# Antibody Fv variants against a Paenibacillus macerans Imm3 family protein

Target, an Imm3 family immunity protein (possibly one domain of it): MWYYDEMTNEVNRYYSSISSDSETKDAIAKVVLDRFKRDCRNTKSEKIVVYTTLAERLLNDSLTESIEYQNIKNTLKEFNVDEVGEQLSNDEKQKLQLRIRRVLNHLSDDTH

Starting antibody Fv: VH: EVQLQQSGPELVKPGASVKVSCKASGYLFNVGKIYWVKQNHGESLEWIAYIKVGNGKTFYNQKFQGKATVTLDKSSSTAFMHLNSLTSEDSAVYYCARQQNGFVFWGQGTLVTVSA VL: QAVVTQESALTTSPGETVTLTCRSSTGSVADEALANWVQEKPDHLFSGLIGVFLDRVPGVPARFSGSLTGDKAVLTITGAQTEDEAIYFCALQFKRHVVFGGGTKLTVL

Here is the predicted structure of the unmutated complex.
């Protein structure tokens, strides 16, 4: 439970801090992923929450051309919420599924 | 902290044009969108257009195609909306709003009055 | 384009929980749009409340929360206060266009 909200908030805070810098615009996805790679220790639930949170922001800002975004998107497409078992509560699983569906349904809508 | 400062009120004659400015405090933001919104007399809100800060792409409400033109000057962190061929129906308060990191922040509004 | 529908008016009392809804004429909000909520206070003072990812805008009191339930966006005020008397708009961000709801006038008596 604490991982879901804490990870979401930390990713959002870090994304906000770097997204205003013109020199890092094309590398935002990589920079954010590198920041959280060491902190998450790669549990499936932590990884998918980081990926979902970052994808939401990148899609909304039309930063969808990086290999990192494409890898995130592909991971979200194949994600099955049952894979996280008891790492997330049922409420957190439902919220995560909704967030992922919304990311995937709005893919590239601002690039046209 | 993002703050939006809009230009002052405009009183213009029918047929004239007006250009409303929306200055973001601080230096230019690399990402985000700036929306333009009309508030009608009945207090309803209409979306006019938005411009994407990162690439300058614009999207318009079909109702405002040909009426409004939105632009961005990144060097001054200022967005602009130009309204042409004004009529009394264009008299309204116009807002800019900035979406950044999913949050939407509003300017203080610009009163445009079209009077003969 | 879609028509976005909100309750025209609601009345509540201090301490009560009130819910405001936002629907799209074209289908499920969850499947079609990013929703955000804005508060208008006298005299045309607009403040964002809930961002498009359903998080509270920094500085917004914790009694405000946004959610998606069934086919609509929902703003919940848990423990309404007299200063919450205002007009509340939802905005639905579709692909390449945005539609505002008609606004809900909330009275707190």
């Amino acid at each position: 439970m604490w991982y879901y909200d804490e990870m979401t908030n930390e990713v959002n805070r870090y994304y906000s801090s770097i997204s205003s810098d013109s020199e890092t615009k094309d590398a935002i996805a990589k920079v954010v992923l590198d920041r959280f790679k060491r902190d998450c220790r790669n549990t499936k639930s932590e990884k998918i929450v980081v990926y979902t949170t970052l994808a939401e922001r990148l899609l909304n800002d039309s930063l969808t051309e990086s290999i990192e975004y494409q890898n995130i998107k592909n991971t979200l497409k194949e994600f099955n919420v049952d894979e996280v078992g008891e790492q997330l509560s049922n409420d957190e699983k439902q919220k995560l599924q909704l967030r992922i569906r919304r990311v995937l349904n709005h893919l590239s809508d601002d690039t046209h | 902290e993002v703050q939006l400062q809009q230009s002052g009120p405009e009183l213009v004659k029918p047929g004239a044009s007006v250009k409303v400015s929306c200055k973001a405090s601080g230096y230019l933001f690399n990402v985000g969108k700036i929306y333009w919104v009309k508030q009608n007399h009945g207090e309803s809100l209409e979306w006019i257009a938005y411009i994407k800060v990162g690439n300058g792409k614009t999207f318009y409400n079909q109702k405002f195609q040909g009426k409004a033109t939105v632009t961005l000057d990144k060097s001054s962190s200022t967005a602009f909306m130009h309204l042409n061929s004004l009529t009394s129906e264009d008299s309204a308060v116009y807002y800019c709003a900035r979406q950044q990191n999913g949050f939407v922040f509003w300017g203080q509004g610009t009163l445009v009055t079209v009077s003969a | 384009q879609a028509v976005v529908t909100q309750e025209s008016a609601l009345t509540t009392s201090p301490g009560e929980t009130v819910t405001l809804t936002c629907r799209s004429s074209t289908g499920s909000v969850a499947d079609e749009a990013l929703a955000n909520w804005v508060q208008e206070k006298p005299d045309h003072l607009f403040s964002g409340l809930i961002g498009v990812f359903l998080d509270r805008v920094p500085g917004v009191p914790a009694r405000f929360s946004g959610s998606l339930t069934g086919d609509k966006a929902v703003l919940t005020i848990t423990g309404a206060q007299t200063e919450d008397e205002a007009i509340y708009f939802c905005a639905l961000q579709f692909k390449r266009h945005v539609v505002f709801g008609g606004g809900t006038k909330l009275t707190v008596l």

The site is largely helical and covers three stretches of the target: Y15 to K25, E56 to E65, and L98 to D110. At the start, the heavy chain reaches the first two stretches and D110, while the light chain lies against E56, R57, N60, L98, R101 and R102. Residues are numbered sequentially along each chain, not by an antibody scheme.

All structures and effects on binding are computational judgments drawn from predicted interfaces, not measurements. Each trial is compared with the reference, the best design up to that point.

## Heavy N30S and light A33G

Heavy N30 in CDR-H1 hydrogen-bonds to the backbone of target S22, and the backbone of light A33 in CDR-L1 bonds to target R102. The variant is predicted to bind far more weakly, and no reliable pose emerges. Serine may fall short of S22, or glycine may loosen CDR-L1.

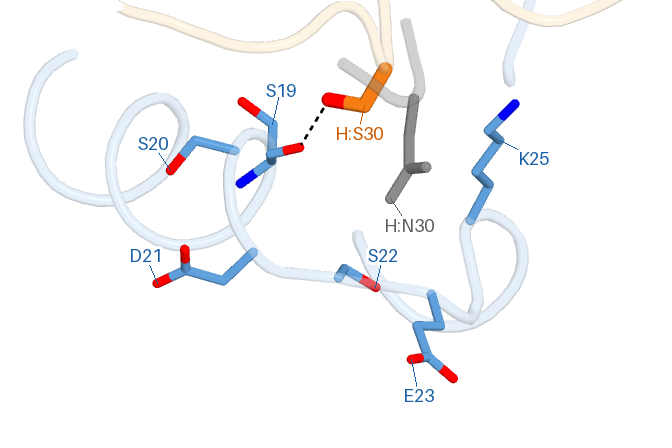
Heavy N30S near target S20, D21 and S22, with the old side chain gray, the new one orange and target residues blue. Only one of the repeated predictions is pictured each time, with dashes for its possible hydrogen bonds; a bond that most other predictions lack is treated as absent in the text.

## Heavy K52E and light L34Y

Heavy K52 in CDR-H2 hydrogen-bonds to target S62 and forms a salt bridge with target D110. Light L34 only grazes target N60 and R102. Computed binding goes up, and this design becomes the reference, carrying both replacements forward.

Light Y34 packs against target L59, R102 and H106, plausibly filling space that leucine leaves open. Heavy E52 gives up D110 but keeps S62. The backbone of heavy G32 gains a hydrogen bond to target D61, and that of heavy N101 to target R57 and D61, while heavy N30, Y50 and N101 lose bonds to target S22, D110 and S16, respectively. Neither replacement can be credited alone.

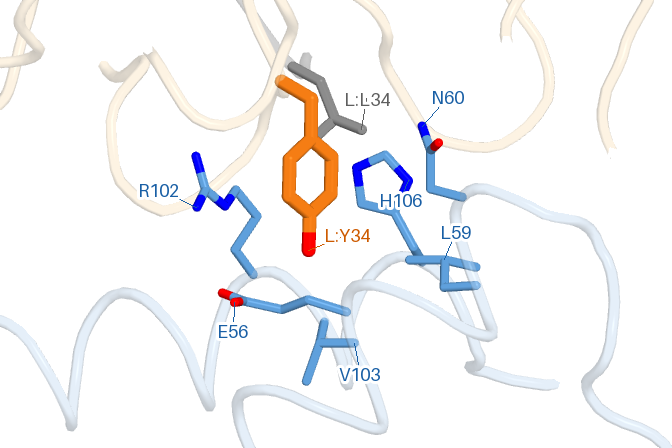
Light L34Y among target L59, N60, R102 and H106.

## Light E32W and light F53Y

The backbone of light E32 bonds to target H106, and light F53 in CDR-L2 lies against target E56, R57 and N60. The modelled interaction gets much weaker. W32 adds packing on target N105 and H112, and Y53 adds a bond to the E56 backbone. However, light A33 loses its bond to target R102 and light D31 its packing on target L98. Tryptophan may displace CDR-L1, though the contacts hardly explain so large a drop.

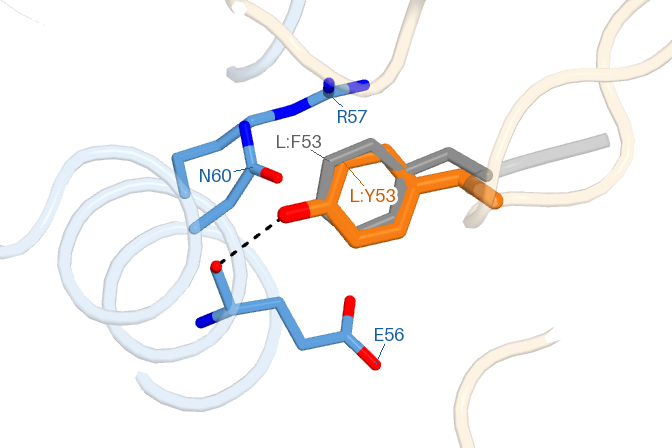
Light F53Y beside target E56, R57 and N60.

## Heavy G102Y and light Y34F

Heavy G102 in CDR-H3 just brushes target R57, while light Y34 rests on target L59, R102 and H106. Computed binding falls sharply, leaving no trustworthy pose. A ring in place of glycine could crowd CDR-H3, and the missing hydroxyl at light 34 may also matter.

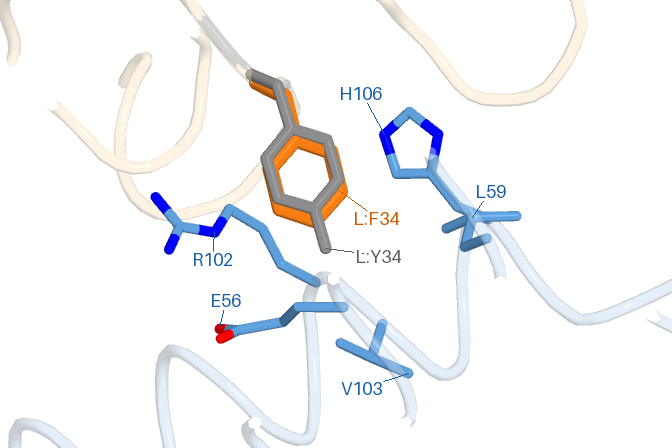
Light Y34F near target L59, R102 and H106.

## Heavy V31I and light Y34Q

Heavy V31 packs on target K25 and L63, and light Y34 on target L59, R102 and H106. This pair is predicted to bind much more weakly. I31 keeps valine's contacts and adds target D61, but Q34 packs only on target L107, and heavy G32 loses its bond to D61. Removing the ring is the likelier cause.

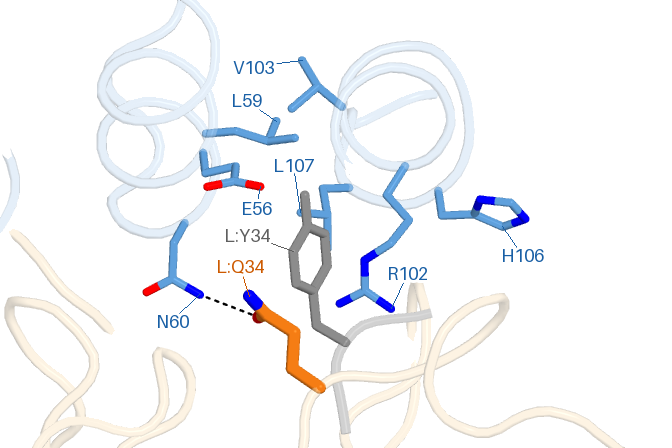
Light Y34Q with target L59, R102, H106 and L107.

## Light Y34K and light D55E

Light Y34 covers the patch formed by target L59, R102 and H106, and light D55 sits at the edge of contact with target R57. The modelled interaction weakens greatly. K34 packs only on target L107, E55 finds no stable partner, and heavy G32 and N101 lose their backbone bonds to target D61. Like glutamine, lysine seems a poor substitute for a flat ring, and its charge may be unwelcome near R102.

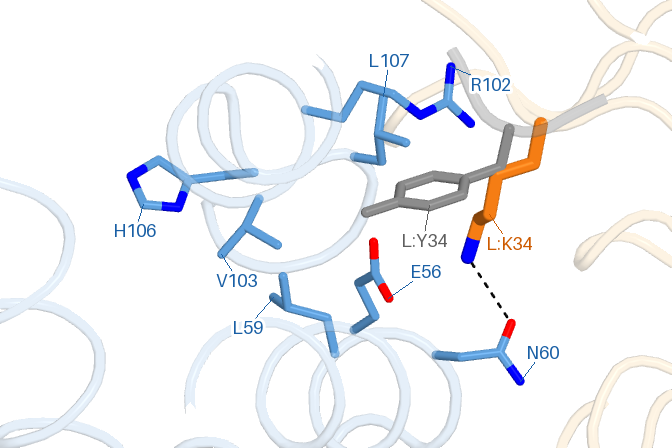
Light Y34K with target L59, R102, H106 and L107.

## Light A33D and light K95L

Light A33 bonds through its backbone to target R102. Light K95 in CDR-L3 packs on target H106 and hydrogen-bonds to both the backbone and side chain of target S108. Computed binding drops steeply, and the pose is uncertain. Leucine cannot make lysine's side-chain bonds, and aspartate may not fit where alanine does.

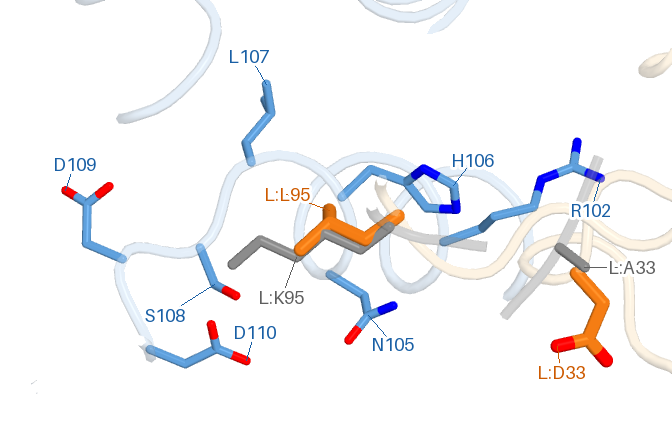
Light K95L and A33D, laid onto the earlier design's pose, near target R102, H106, S108 and D110.

## Light V52I and light R96Y

Light V52 in CDR-L2 makes marginal contact with target N60, and light R96 in CDR-L3 has no consistent partner. The variant is predicted to bind more weakly. Yet I52 packs on N60, and Y96 bonds to target S108 and D110 and packs on H112. These added contacts leave the decline unexplained.

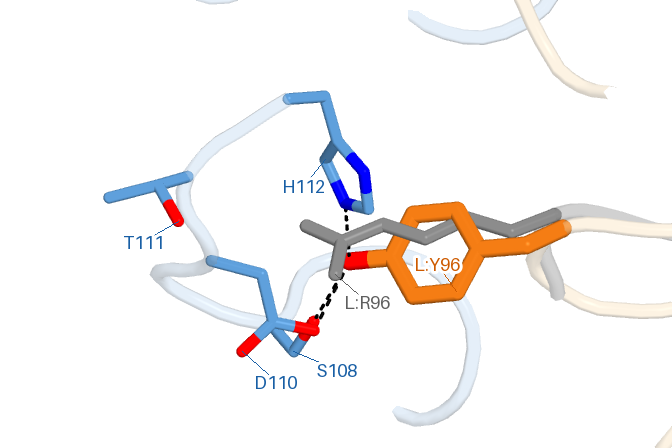
Light R96Y near target S108, D110 and H112.

## Heavy K57N and light Q93S

Heavy K57 in CDR-H2 forms a salt bridge with target E65, and light Q93 in CDR-L3 skims target H106. Computed binding is about the same, so the reference stands. N57 loses the bridge, while the S93 backbone bonds to H106 and light D55 pairs with target R57. Either the E65 bridge contributes little or the gains offset its loss.

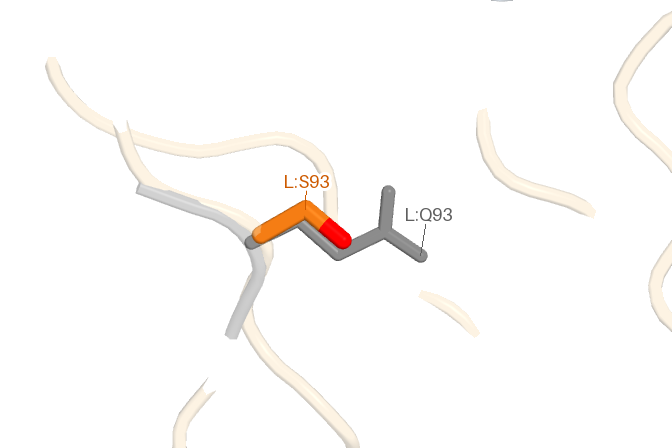
Light Q93S, with no target residue close enough to be drawn.

## Heavy G32S and light F53Y

Heavy G32 makes a backbone-to-backbone hydrogen bond with target D61, and light F53 packs on target E56, R57 and N60. The modelled interaction gets far weaker, with no dependable pose. A side chain at heavy 32 may obstruct the close approach to D61. F53Y is also suspect, having now appeared in two large declines.

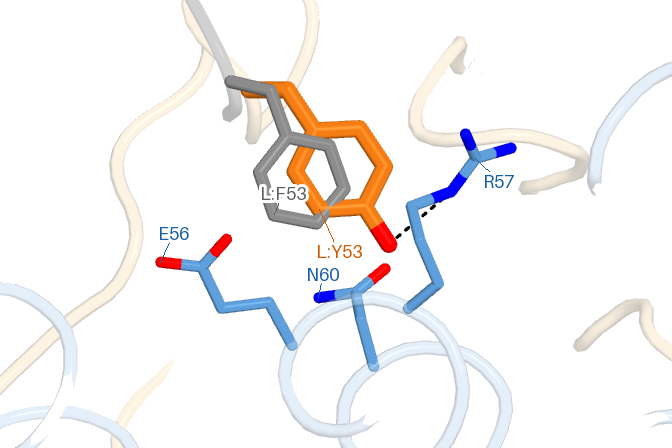
Light F53Y next to target E56, R57 and N60.

## Heavy G32E and light Y34F

Heavy G32 holds the backbone of target D61, while light Y34 sits on target L59, R102 and H106. Computed binding goes down. The pose shifts and E32 makes no lasting contact, whereas F34 keeps the ring's packing and adds target N60. This points toward glutamate, which brings both bulk and a like charge to the neighborhood of D61.

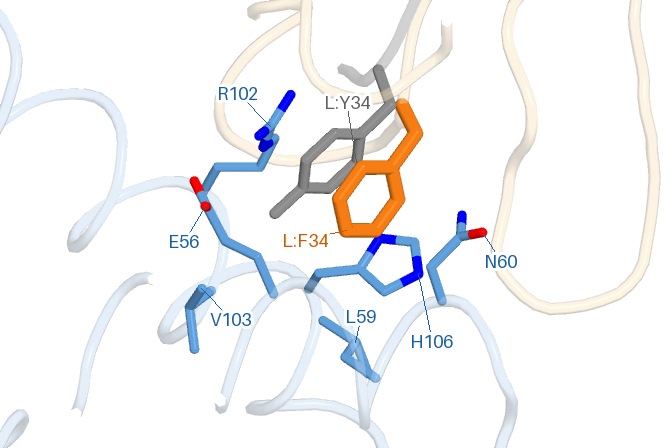
Light Y34F among target L59, N60, R102 and H106.

## Heavy G32S and heavy Q100Y

Heavy G32 bonds to the backbone of target D61, and heavy Q100 in CDR-H3 lightly touches target S19 and D61. The design is predicted to bind far more weakly. Y100 packs on and bonds to S19, but S32 loses the D61 bond, and heavy N101 loses its bonds to target S19 and R57. Tyrosine may displace its neighbor, and glycine again appears hard to replace.

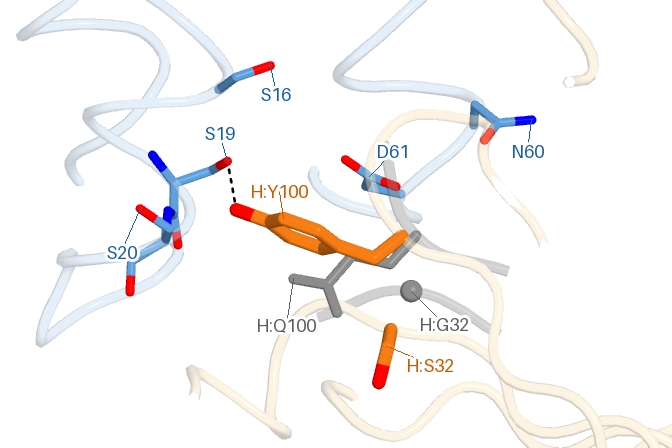
Heavy Q100Y and G32S near target S19, N60 and D61.

## Heavy N101S and light Y34H

Heavy N101 hydrogen-bonds to target S19 and, through its backbone, to target R57 and D61. Light Y34 packs on target L59, R102 and H106. The modelled interaction gets weaker. S101 keeps S19 and packs on target Y15 and S16, but both backbone bonds disappear, as does heavy G32's. H34 scarcely reaches R102, suggesting that a smaller, more polar ring covers this patch poorly.

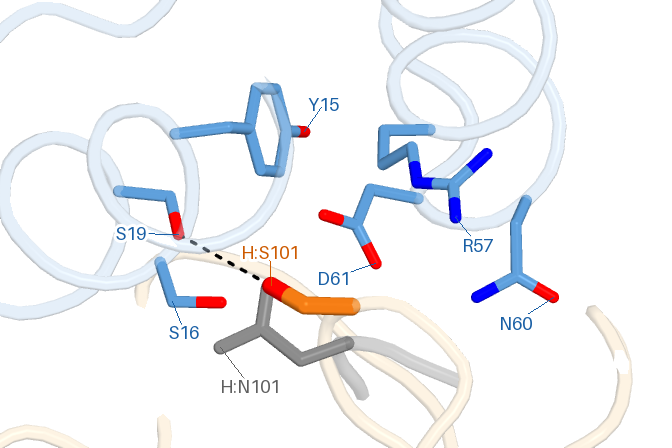
Heavy N101S with target Y15, S16, S19, R57 and D61.

## Heavy E52L and light D31Q

Heavy E52 packs on and bonds to target S62. Light D31 packs on target L98 and R101 and forms a salt bridge with R101. Computed binding declines. L52 still packs on S62 and Q31 on L98, but the hydrogen bond and the salt bridge are gone, and either loss could be responsible.

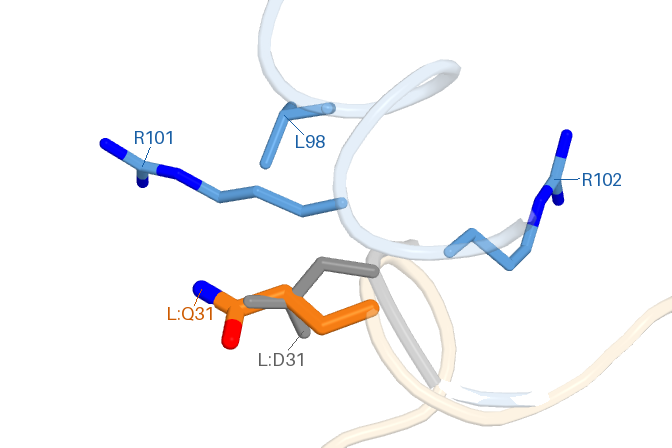
Light D31Q beside target L98, R101 and R102.

## Heavy G32Y and light D31K

Heavy G32 pairs with the backbone of target D61, and light D31 with the charge of target R101. The variant is predicted to bind much more weakly and has no credible pose. Tyrosine probably crowds the approach to D61, while lysine would put a positive charge beside target R101 and R102.

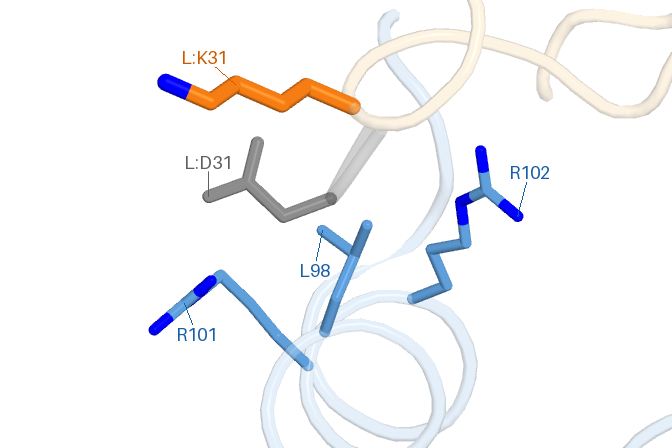
Light D31K beside target L98, R101 and R102.

## Heavy V31I and heavy G54N

Heavy V31 rests on target K25 and L63, and heavy G54 in CDR-H2 only grazes K25. This design is predicted to bind more tightly and becomes the reference, keeping both replacements.

I31 extends its packing to target S19 and D61. N54 hydrogen-bonds to K25 and packs on K25 and L63. Together they seem to fill out the same patch, though their shares cannot be separated. The result also suggests that the earlier decline with V31I came from light Y34Q.

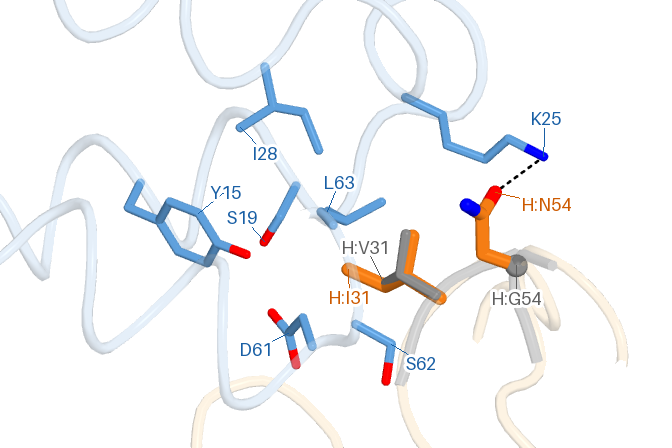
Heavy V31I and G54N around target S19, K25, D61 and L63.

## The resulting design

The best design overall carries heavy V31I, K52E and G54N and light L34Y. It is predicted to bind far more tightly than the starting Fv, and its interface is modelled with confidence.

Final sequence: VH: EVQLQQSGPELVKPGASVKVSCKASGYLFNIGKIYWVKQNHGESLEWIAYIEVNNGKTFYNQKFQGKATVTLDKSSSTAFMHLNSLTSEDSAVYYCARQQNGFVFWGQGTLVTVSA VL: QAVVTQESALTTSPGETVTLTCRSSTGSVADEAYANWVQEKPDHLFSGLIGVFLDRVPGVPARFSGSLTGDKAVLTITGAQTEDEAIYFCALQFKRHVVFGGGTKLTVL

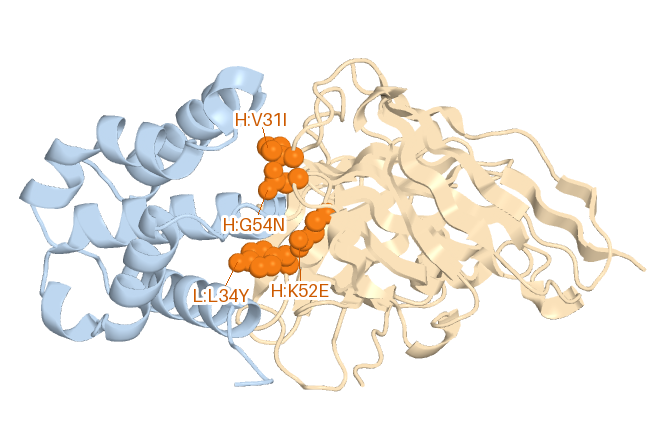
The final complex, with the target pale blue, the binder pale orange and side chains that differ from the start as orange spheres.

## What the target wants

Because replacements come in pairs, preferences at single positions remain inferences. On the light chain, the predictions favor a large aromatic ring at 34 against target L59, R102 and H106. Tyrosine is best supported, phenylalanine can keep the packing, and glutamine, lysine and histidine lose it. They also favor an acid at 31 facing target R101, alanine at 33, phenylalanine at 53 over target E56, R57 and N60, and lysine at 95, which reaches target S108 and D110.

On the heavy chain, they favor glycine at 32 for the backbone bond to target D61, with isoleucine at 31 and asparagine at 54 around target K25 and L63. Glutamate at 52 and asparagine at 101 supply hydrogen bonds to target S62 and S19, and the untested Q99 bonds to target N60.

The predictions argue against any side chain at heavy 32, a positive charge at light 31 or 34, and tyrosine at light 53. Extra contacts alone are a poor guide: new aromatics at light 32, light 96 and heavy 100 all touch more of the target, yet each belongs to a variant with weaker computed binding.